# Computed effects of antibody edits against a PhoP family transcriptional regulator

The target was a PhoP family transcriptional regulator from Nocardioides, and the starting binder was an antibody Fv with one heavy-chain and one light-chain variable domain.

Target sequence: MLKVQDVRLDPHERKVWRGDREIRLSRKEFDLLHALMARAGLVVTRAELMEDVWDTTFWTSSKTIDVHLGWLRRKLDDDPRKPRLITTLRGHGLRFETSAETT

Starting binder sequence: VH: EVQLQQSGTVLARPGASVKMSCKASGYFSNGDKTHWVKQRPGQGLEWIGTIFPGEGVVSYNQKFKGKAKLTAVTSASTAYMEVSSLTNEDSAVYYCTRHWGDDEERIEYWGQGTSVTVSS VL: DVLMTQTPLSLPVSLGDQASISCRSSQSAMNVFGTERLEWYLQKPGQSPKLLIYKASNRFSGVPDRFSGSGSGTDFTLKISRVEAEDLGVYYCFQGRVPKTFGGGTKLEIK

Backbone model:
């Protein structure tokens, strides 16, 4: 069981909660969130995500990640303009924040 | 019972192309991936590439980019590989393999292989 | 590119012996999830490869407990505690991160 902020992720049951509410995710949405939470507070590069979640060294601007990130943020109620859970670090990657206060 | 059925033996001329198939019986999902593996006579195993039909993503070993083309028809539970510009070095058995599930639910299947012989 | 080095290339044994096969990867097999993407396969003559071990140490369904895998990062070992005739063939390690890579193989054969 991973816990970061009010998000809980169970890798064995493949279940995710935000607070008390269970969130239903697609397989790739779950794997993306899992990778970020496993490295919470650290930057996970887009290359690492494409390689370990999508099994590819070929990525055309990592557009696949951005689509899934958008869906994931919506399902988690994480505002992309003022994110409290997942931060995009332009040119570097993604980070699951260990606290809701970013800057 | 065969879970992955591959197409039959191919005898081909140099410079031709061959398209082989790998049909899954029982079930298929958009999250499942199919790997392709080459084995020349008396040689080891070599990963060619992987296709994710539900994601529309194909991952190639760089050695096989432009040589192999992976496709799939999800409704038919069938993956395909086309090998082009055939030479003697393409004479091999080509396997498809698929697995899904994690931990105790891991399922692993290999096709029987498709033998390709390129005659001079 | 990832280099996978298996040793030995050929391993002659008597039935009942213990066998040990080494696999070294030029890059870590551990993915961002903390999973060792290292597998072991056995291929008998004229057959497709069969999965023995996944995640470095997990025995696949139906694999006898005389097979065990160990190691992490870049160094991995497959052990067979008591070799039986059905264990003969070529063993491959496989690194499942991209680019996915097989080792060169180890032929287990009767002395």
């Amino acid at each position: 069981m991973l816990k970061v902020q009010d998000v809980r992720l169970d890798p064995h049951e493949r279940k995710v909660w935000r607070g008390d509410r269970e969130i239903r995710l697609s397989r790739k949405e779950f794997d993306l969130l899992h990778a970020l939470m496993a490295r919470a507070g650290l930057v996970v590069t887009r290359a690492e995500l494409m390689e370990d979640v999508w099994d590819t060294t070929f990525w055309t601007s990592s557009k696949t990640i951005d689509v899934h990130l958008g869906w994931l943020r919506r399902k988690l109620d994480d505002d992309p303009r003022k994110p409290r859970l997942i931060t995009t670090l332009r040119g570097h990657g993604l980070r699951f924040e260990t606290s809701a206060e970013t800057t | 019972e065969v879970q992955l059925q591959q197409s039959g033996t191919v005898l081909a001329r140099p410079g031709a192309s061959v398209k082989m198939s790998c049909k899954a019986s029982g079930y298929f999902s958009n999250g499942d991936k199919t790997h392709w593996v080459k084995q020349r006579p008396g040689q080891g195993l070599e990963w060619i590439g992987t296709i994710f039909p539900g994601e529309g993503v194909v991952s190639y070993n760089q050695k096989f980019k432009g040589k192999a083309k992976l496709t799939a028809v999800t409704s038919a539970s069938t993956a395909y590989m086309e090998v082009s510009s055939l030479t003697n070095e393409d004479s091999a058995v080509y396997y498809c393999t698929r697995h899904w599930g994690d931990d105790e639910e891991r399922i692993e299947y290999w096709g029987q292989g498709t033998s390709v012989t390129v005659s001079s | 590119d990832v280099l996978m080095t298996q040793t030995p290339l050929s391993l002659p044994v008597s039935l009942g012996d213990q066998a040990s096969i080494s696999c070294r990867s030029s890059q870590s097999a551990m993915n961002v999830f903390g999973t060792e993407r290292l597998e072991w396969y056995l291929q008998k003559p004229g057959q497709s490869p069969k999965l023995l071990i996944y995640k470095a140490s997990n025995r696949f369904s139906g694999v006898p407990d005389r097979f065990s895998g160990s190691g992490s990062g870049t160094d991995f070992t497959l052990k067979i505690s008591r070799v039986e005739a059905e264990d003969l063939g070529v063993y491959y390690c496989f690194q499942g991160r991209v680019p996915k890579t097989f080792g060169g193989g180890t032929k287990l054969e009767i002395k």

Structures and outcomes alike were computational predictions, with no experimental measurement behind them. Residues are numbered sequentially along each chain.

## Heavy-chain isoleucine for Val57 and glycine for Asp102

The first mutant carried isoleucine in place of heavy-chain Val57, in the second heavy-chain loop (CDR-H2), and glycine in place of heavy-chain Asp102, in CDR-H3. It scored far above the starting design and became the running best. Val57 had packed against target Thr56 alone, whereas Ile57 reached both Thr56 and target Trp54. Asp102 had made only marginal contact with target Arg14, and Gly102 made no steady contact. The larger hydrophobic side chain at 57 probably suited the aromatic surface of Trp54, but the two edits were not separated. Nearby, heavy-chain Phe52 moved its packing from target Asp55 to target Lys28.

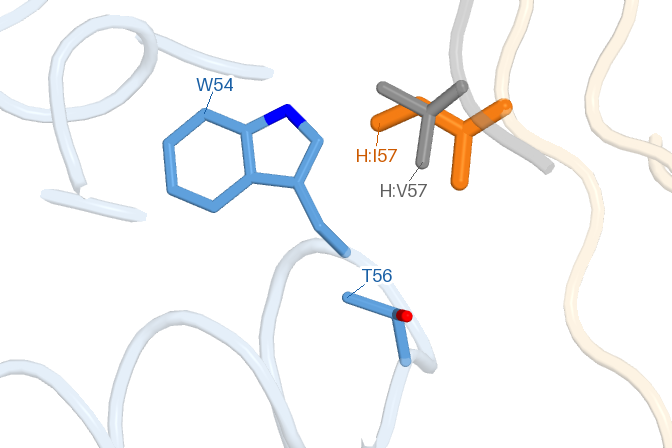
Isoleucine in place of heavy-chain Val57, with target Trp54 and Thr56; the old side chain is gray, the new one orange and the target's residues blue. Each close-up shows one of several predicted models, with close polar atoms joined by dashes; only those that persist from model to model count as bonds in the text.

## Heavy-chain tryptophan for Phe52, arginine for Ser59 and proline for Asp103, with light-chain leucine for Arg97

This mutant combined tryptophan in place of heavy-chain Phe52, arginine in place of heavy-chain Ser59, proline in place of heavy-chain Asp103 and leucine in place of light-chain Arg97. It fell far below the running best, which was kept. Before the edits, Phe52 packed on target Lys28, Ser59 hydrogen-bonded to the backbone of target Asp55 and packed on Thr56, and light-chain Arg97, in CDR-L3, formed a salt bridge with target Asp52. Asp103 touched target Pro11 and Arg14 only lightly. The mutant's placement on the target was too uncertain to assign new contacts. Leucine cannot replace arginine's charge opposite Asp52, which may have contributed, but no single edit could be blamed.

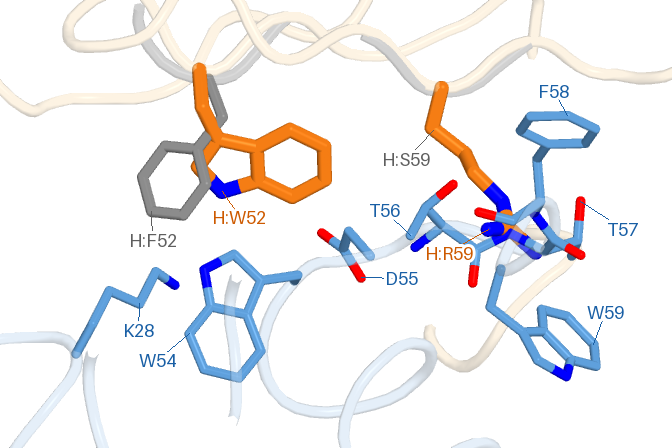
Tryptophan in place of heavy-chain Phe52 and arginine in place of heavy-chain Ser59, laid onto the earlier design's pose, with target residues including Lys28, Trp54, Asp55 and Thr56.

## Heavy-chain leucine for Phe52 and light-chain tyrosine for Val32

Here leucine stood in place of heavy-chain Phe52 and tyrosine in place of light-chain Val32, a CDR-L1 residue. The pair scored below the running best and was not carried forward. Leu52 packed on target Trp54, where Phe52 had packed on Lys28. Val32 had covered target Ala35, Glu48 and Asp52; Tyr32 gave up Ala35 and packed on Glu48, Glu51 and Asp52, keeping its backbone hydrogen bond to Asp52. Light-chain Arg97 also exchanged its salt bridge with Asp52 for one with Glu51. The lost contact with nonpolar Ala35 may have mattered, although this mutant alone could not divide the effect between its edits.

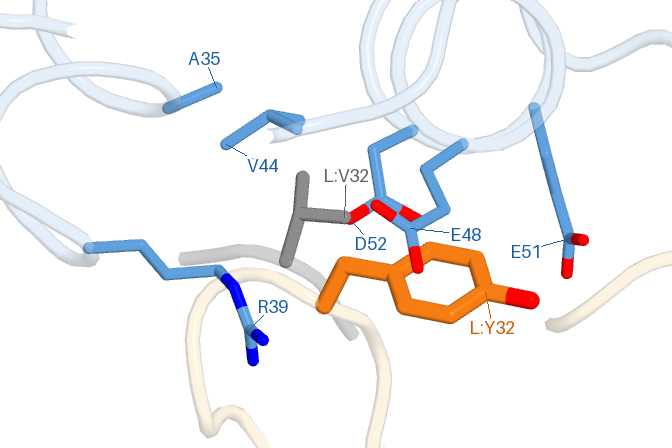
Tyrosine in place of light-chain Val32, with target residues including Ala35, Glu48, Glu51 and Asp52.

## Heavy-chain valine for Ser29 and light-chain valine for Phe33

Valine replaced two residues in this mutant: heavy-chain Ser29, in CDR-H1, and light-chain Phe33, in CDR-L1. It scored level with the running best, which stayed in place. Ser29 had hydrogen-bonded to target Arg27; Val29 kept only a light touch there. Phe33 had packed on target Asp31, His34, Ala35 and Asp52, while Val33 packed on His34, Ala35 and Ala38. The smaller side chain remained hydrophobic, which may explain why it was tolerated beside the alanines. The salt bridge from light-chain Arg97 to Asp52 disappeared, but light-chain Asn31 gained a hydrogen bond to the same target residue.

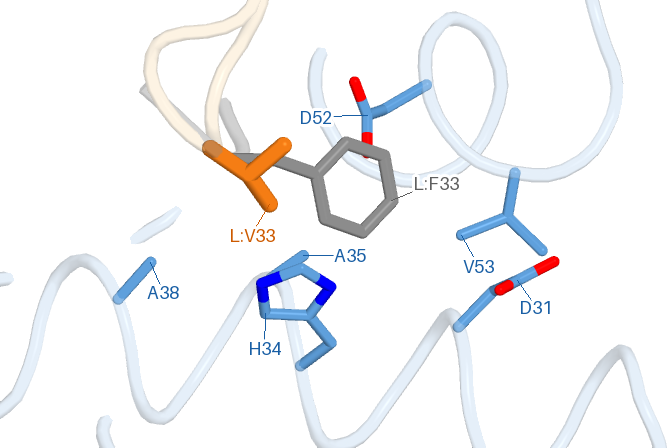
Valine in place of light-chain Phe33, with target residues including His34, Ala35, Ala38 and Asp52.

## Heavy-chain aspartate for Glu55

A single edit put aspartate in place of heavy-chain Glu55, in CDR-H2. Its score was about the same as that of the running best, so nothing was carried forward. Glu55 had packed on target Lys28 and Trp54. Asp55 of the heavy chain still packed on Lys28 and formed a hydrogen bond to Trp54. The edit shortened the side chain but preserved its negative charge, a likely reason for the small effect next to a target lysine. The hydrogen bond from heavy-chain Ser29 to target Arg27 was absent from this model, with no visible penalty in the score.

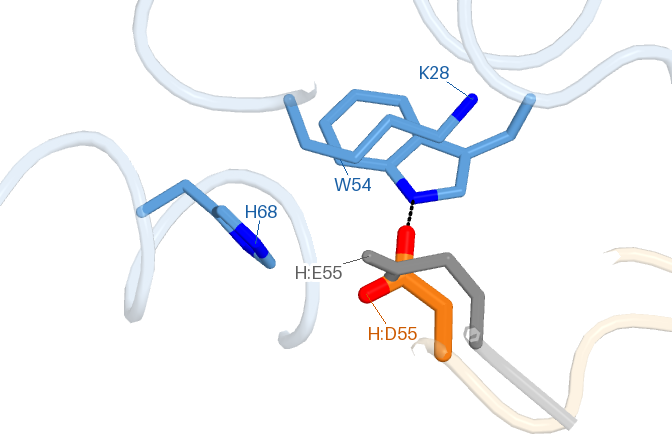
Aspartate in place of heavy-chain Glu55, with target Lys28, Trp54 and His68.

## Heavy-chain arginine for Gly31 and light-chain lysine for Arg97

This mutant had arginine in place of heavy-chain Gly31, in CDR-H1, and lysine in place of light-chain Arg97. It ranked below the running best and was set aside. Gly31 had lightly touched target Arg27; Arg31 packed against it, bringing two positive side chains together. Light-chain Arg97 had held a salt bridge with target Asp52, whereas Lys97 kept only marginal contact despite having the same charge. Like-charge repulsion at Arg27 and the weaker hold on Asp52 are both plausible causes, and the edits were not isolated. Heavy-chain Ser59 also lost its hydrogen bond to the backbone of target Asp55.

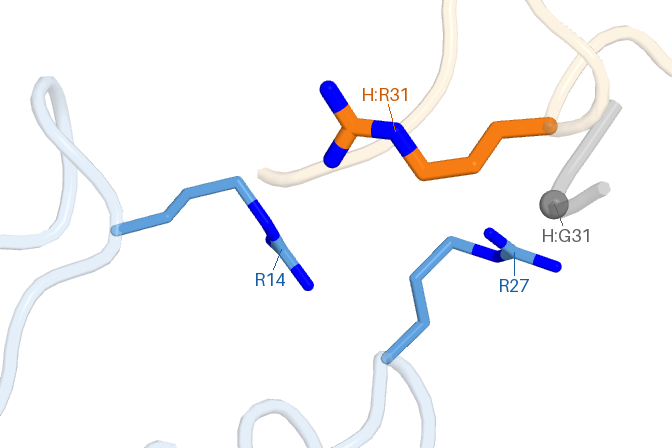
Arginine in place of heavy-chain Gly31, with target Arg14 and Arg27.

## Heavy-chain leucine for Phe52

Leucine in place of heavy-chain Phe52 was tested by itself. It scored above the running best and replaced it. Phe52 had packed on target Lys28; Leu52 instead packed on Trp54, and neighboring heavy-chain Glu55 gained a hydrogen bond to Trp54. Leucine's hydrophobic side chain probably made better use of the tryptophan than phenylalanine had made of the charged lysine. The result also clarified the earlier pairing of this edit with light-chain Tyr32: since Leu52 was favorable alone, tyrosine in place of Val32 was the likely source of that mutant's lower score.

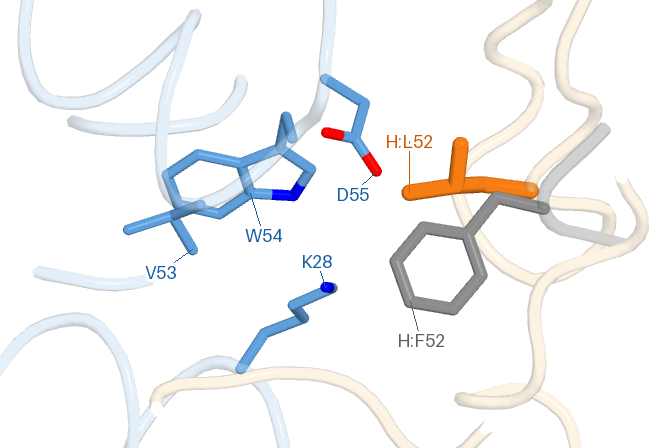
Leucine in place of heavy-chain Phe52, with target Lys28, Val53, Trp54 and Asp55.

## Heavy-chain histidine for Glu105

Histidine in place of heavy-chain Glu105, in CDR-H3, was the only edit in the next mutant. The score dropped below the running best, which was retained. Glu105 had no steady contact with the target, and His105 gained only a glancing one with target His12. Heavy-chain Ser29 lost its hydrogen bond to target Arg27, but that bond had also vanished from a mutant that scored level. The contacts therefore did not explain the decline. The edit did remove a negative charge, though its role here remained unclear.

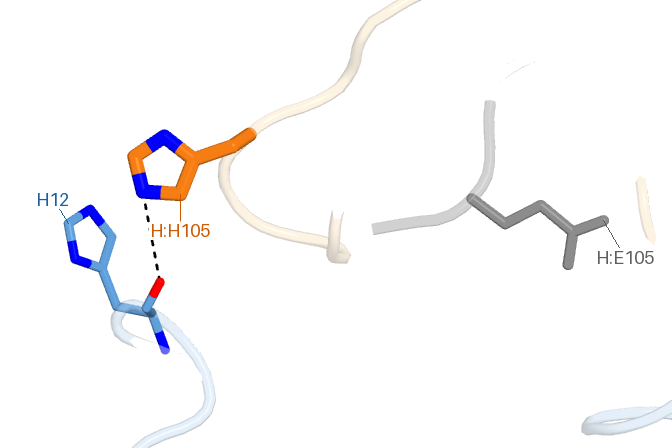
Histidine in place of heavy-chain Glu105, with the old binder laid onto the new pose and target His12 shown.

## Light-chain aspartate for Asn31

The next edit placed aspartate in place of light-chain Asn31, in CDR-L1. The mutant matched the running best closely and was not adopted. Both Asn31 and its replacement packed on target Asp52. Several contacts appeared elsewhere: heavy-chain Asp103 packed on target Pro11, the backbone of light-chain Val32 hydrogen-bonded to target Arg39, and light-chain Arg37 hydrogen-bonded to the backbone of Asp52. Placing a negative side chain beside the negative Asp52 may have offset these gains.

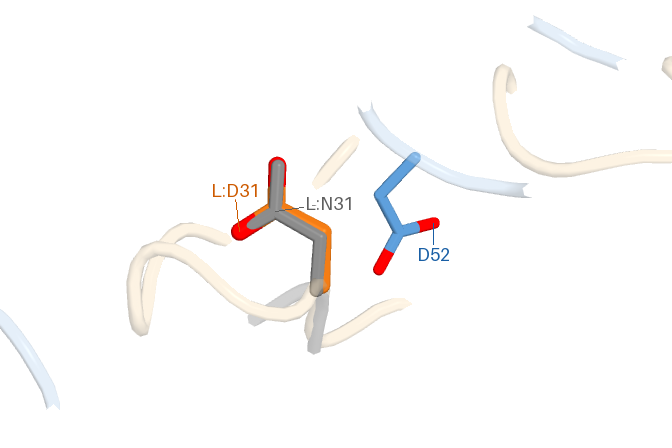
Aspartate in place of light-chain Asn31, with target Asp52.

## Heavy-chain histidine for Thr50

Histidine took the place of heavy-chain Thr50, in CDR-H2. This mutant scored below the running best, which remained unchanged. Thr50 had touched target Asp55 only lightly, while His50 packed on it and hydrogen-bonded to its backbone. These local gains came with a loss nearby: heavy-chain Leu52 no longer packed on target Trp54. The bulkier histidine may have disturbed that hydrophobic contact, making the exchange unfavorable overall. Extra packing by light-chain Val32 and Val98 did not compensate in the prediction.

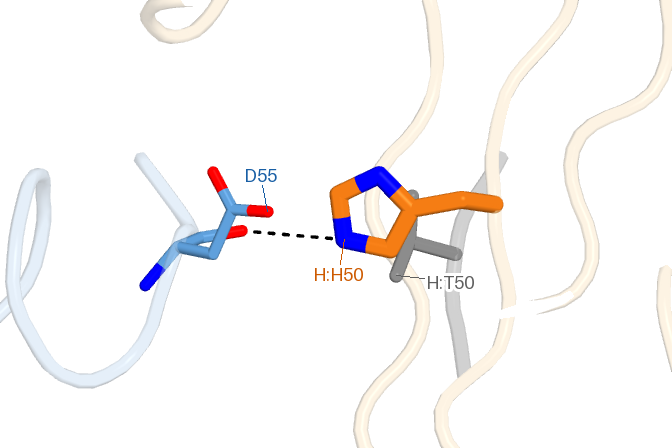
Histidine in place of heavy-chain Thr50, with target Asp55.

## Heavy-chain leucine for Ser59 and light-chain serine for Phe33

This mutant paired leucine in place of heavy-chain Ser59 with serine in place of light-chain Phe33. It scored far below the running best and was rejected. Leu59 kept packing on target Thr56 but lost the hydrogen bond that Ser59 had made to the backbone of Asp55. Phe33 had packed on target Asp31, His34 and Ala35; Ser33 retained only His34, while gaining side-chain and backbone hydrogen bonds to Asp52. Serine's small, polar side chain was probably a poor substitute for hydrophobic cover at the alanine, in contrast to the tolerated valine. The share due to each edit was unresolved.

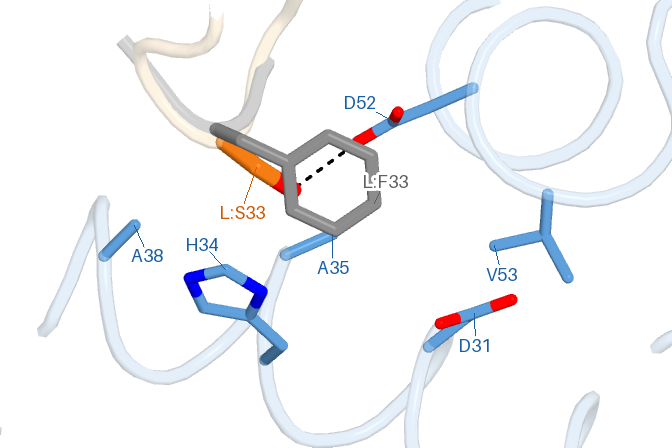
Serine in place of light-chain Phe33, with target residues including Asp31, His34, Ala35 and Asp52.

## Heavy-chain aspartate for Ile57 and leucine for Gly102

Two heavy-chain edits came together here: aspartate in place of Ile57 and leucine in place of Gly102. The resulting score lay far below the running best. Ile57 had packed on target Trp54 and Thr56, but Asp57 barely reached Trp54. Gly102 lost its backbone hydrogen bond to target Asp31, and Leu102 packed on His12 instead. A charged side chain is poorly matched to the hydrophobic contact formerly made at 57, a probable contributor. Heavy-chain Asp32 also lost its salt bridge with target Arg27, and the separate costs of the edits could not be determined.

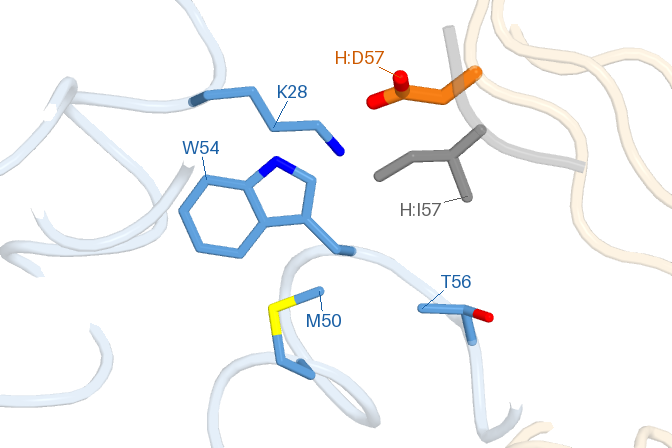
Aspartate in place of heavy-chain Ile57, with target Lys28, Met50, Trp54 and Thr56.

## Light-chain leucine for Val98

Leucine in place of light-chain Val98, in CDR-L3, was examined alone. Its score was essentially unchanged from the running best, and the edit was not carried forward. Val98 had packed on target Asp55 and Thr57; Leu98 extended this to Glu51 and Thr56. The larger side chain could explain the broader contact, yet the prediction showed no clear benefit. Light-chain Arg97 gained a salt bridge with target Glu51, while heavy-chain Ser29 lost its hydrogen bond to Arg27.

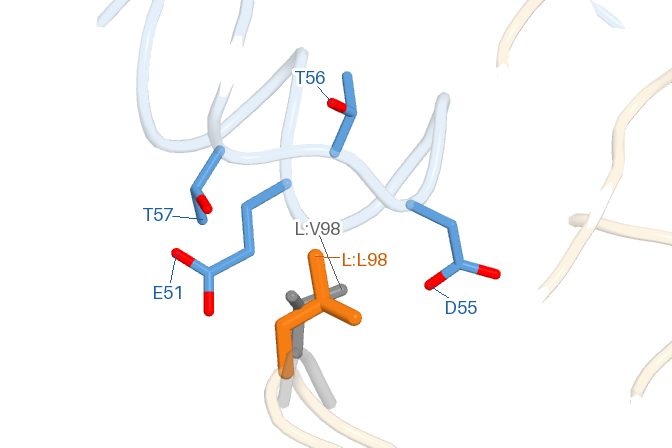
Leucine in place of light-chain Val98, with target Glu51, Asp55, Thr56 and Thr57.

## Heavy-chain aspartate for Ser59, tyrosine for Gly101, tyrosine for Asp103 and glutamine for Glu105

All four edits in this mutant lay in the heavy chain: aspartate in place of Ser59, tyrosine in place of Gly101, tyrosine in place of Asp103 and glutamine in place of Glu105. Its score was far below that of the running best. Asp59 exchanged the hydrogen bond to the backbone of target Asp55 for bonds to the side chain and backbone of Thr57. Tyr101 made no steady contact, Tyr103 packed on His12 instead of His34, and Gln105, like Glu105, contacted nothing steadily. Leu52 also lost target Trp54. Placing a negative charge at 59, near Asp55, may have been unfavorable, but the combined edits prevented a firm assignment.

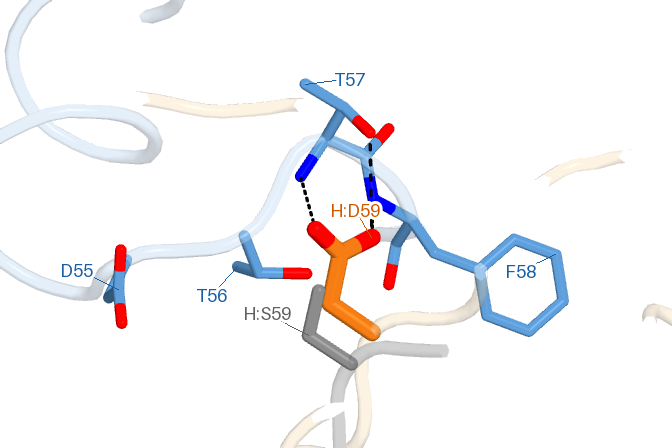
Aspartate in place of heavy-chain Ser59, with target Asp55, Thr56, Thr57 and Phe58.

## Heavy-chain glycine for His99, asparagine for Gly101 and glycine for Glu104, with light-chain leucine for Val98

This mutant joined glycine in place of heavy-chain His99, asparagine in place of heavy-chain Gly101, glycine in place of heavy-chain Glu104 and leucine in place of light-chain Val98. It scored above the running best and took its place. Asn101 packed on target Arg27 and hydrogen-bonded to Lys28, where Gly101 had only brushed Arg14 and Asp31. Leu98 again packed on Glu51, Asp55, Thr56 and Thr57. Gly99 and Gly104 made no steady contacts. Because Leu98 alone had scored level, the gain probably depended on the heavy-chain edits or on the combination. Asparagine's polar side chain offered a plausible contribution at Lys28, even as Asp32 lost its salt bridge with Arg27.

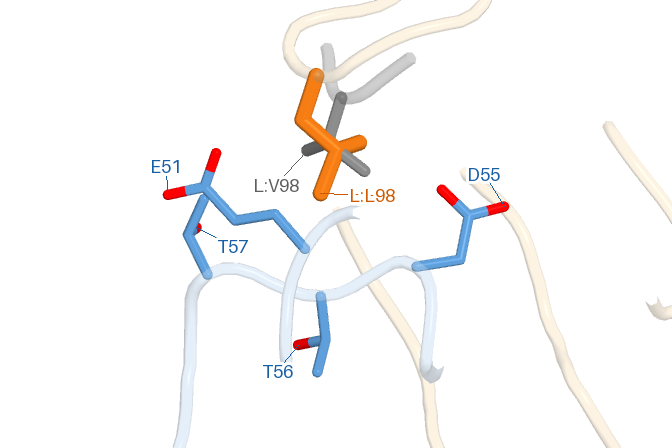
Leucine in place of light-chain Val98, with target Glu51, Asp55, Thr56 and Thr57.

## Heavy-chain lysine for Gly31, leucine for Thr50 and lysine for Gly102, with light-chain proline for Phe33

Four edits were combined: lysine in place of heavy-chain Gly31, leucine in place of heavy-chain Thr50, lysine in place of heavy-chain Gly102 and proline in place of light-chain Phe33. The mutant scored far below the running best, and the antibody shifted on the target. Lys31 stayed lightly against target Arg27, Leu50 packed on Asp55, and Lys102 had no steady contact. Pro33 packed on Ala38 and Arg39, abandoning Phe33's contacts with His34, Ala35, Asp52 and Val53. Added positive charge near Arg27 may have contributed, but the shift and the multiple edits obscured the cause.

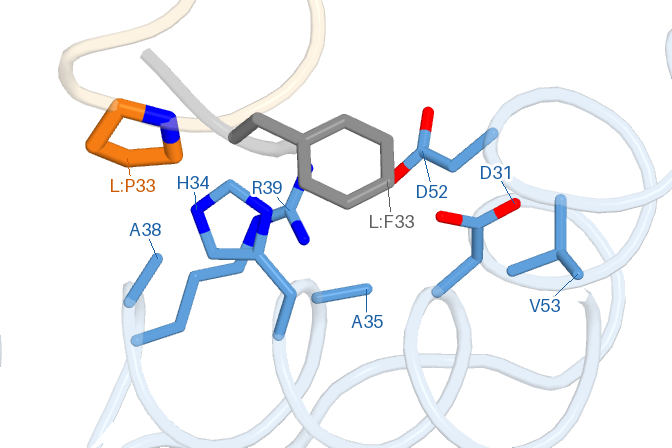
Proline in place of light-chain Phe33, with target residues including His34, Ala35, Ala38, Arg39 and Asp52.

## Heavy-chain arginine for Gly31 and phenylalanine for Asn101

This mutant carried arginine in place of heavy-chain Gly31 and phenylalanine in place of heavy-chain Asn101. It scored below the running best, which was left unchanged. Arg31 made no steady contact. Phe101 still packed on target Arg27 but lost the hydrogen bond that Asn101 had made to Lys28, as expected for a side chain without a polar group. That loss may have lowered the prediction, though Arg31 could also have contributed. Heavy-chain Lys33 no longer packed on target Asp55, and Glu55 no longer packed on Lys28.

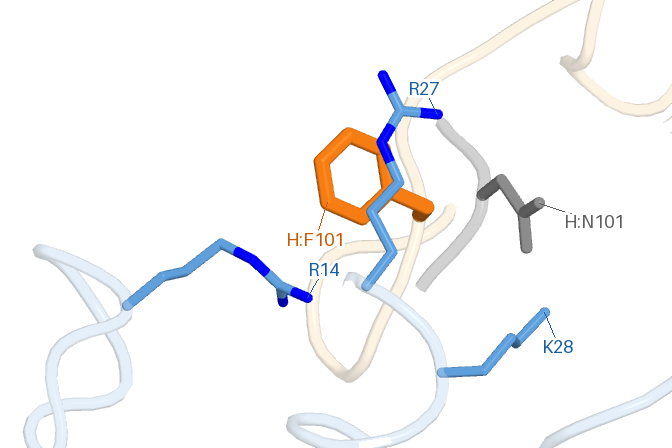
Phenylalanine in place of heavy-chain Asn101, with target Arg14, Arg27 and Lys28.

## The best design

The overall best was the mutant that introduced heavy-chain Gly99, Asn101 and Gly104 with light-chain Leu98, on top of the earlier Leu52, Ile57 and Gly102 edits in the heavy chain. It scored far above the starting design, with a confidently predicted interface.

Best binder sequence: VH: EVQLQQSGTVLARPGASVKMSCKASGYFSNGDKTHWVKQRPGQGLEWIGTILPGEGIVSYNQKFKGKAKLTAVTSASTAYMEVSSLTNEDSAVYYCTRGWNGDGERIEYWGQGTSVTVSS VL: DVLMTQTPLSLPVSLGDQASISCRSSQSAMNVFGTERLEWYLQKPGQSPKLLIYKASNRFSGVPDRFSGSGSGTDFTLKISRVEAEDLGVYYCFQGRLPKTFGGGTKLEIK

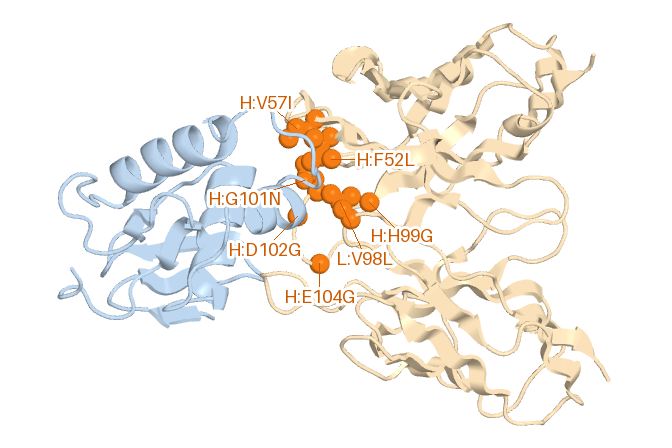
The whole final complex, with the target pale blue, the binder pale orange and the side chains that differ from the start as orange spheres.

## What this target wants from a binder

The predictions favored hydrophobic side chains around target Trp54: leucine at heavy-chain 52, supported by a single-edit test, and isoleucine at 57. Aspartate at 57 appeared only in a poor combination, but its lost packing agreed with that preference. At light-chain 33, phenylalanine or valine was favored over serine or proline, with the caveat that every replacement was tested alongside other edits. Light-chain Val32 was best left alone, while valine and leucine scored alike at light-chain 98.

Charge complementarity also shaped the interface. Heavy-chain Lys33 and light-chain Lys100 paired with target Asp55, and light-chain Arg97 paired with Asp52; leucine or lysine at 97 occurred only in lower-scoring combinations. An acidic residue at heavy-chain 55 suited target Lys28, with glutamate and aspartate about equal. Extra positive charge at heavy-chain 31, near target Arg27, was best avoided, although it was never tested alone.

Small or polar residues were preferred at several other heavy-chain sites. Ser59 was favored over arginine, leucine and aspartate, and Asn101 over phenylalanine, but those comparisons were all confounded. Thr50 was favored over histidine in a direct test. Glu105 also outscored histidine, for reasons the contacts left open.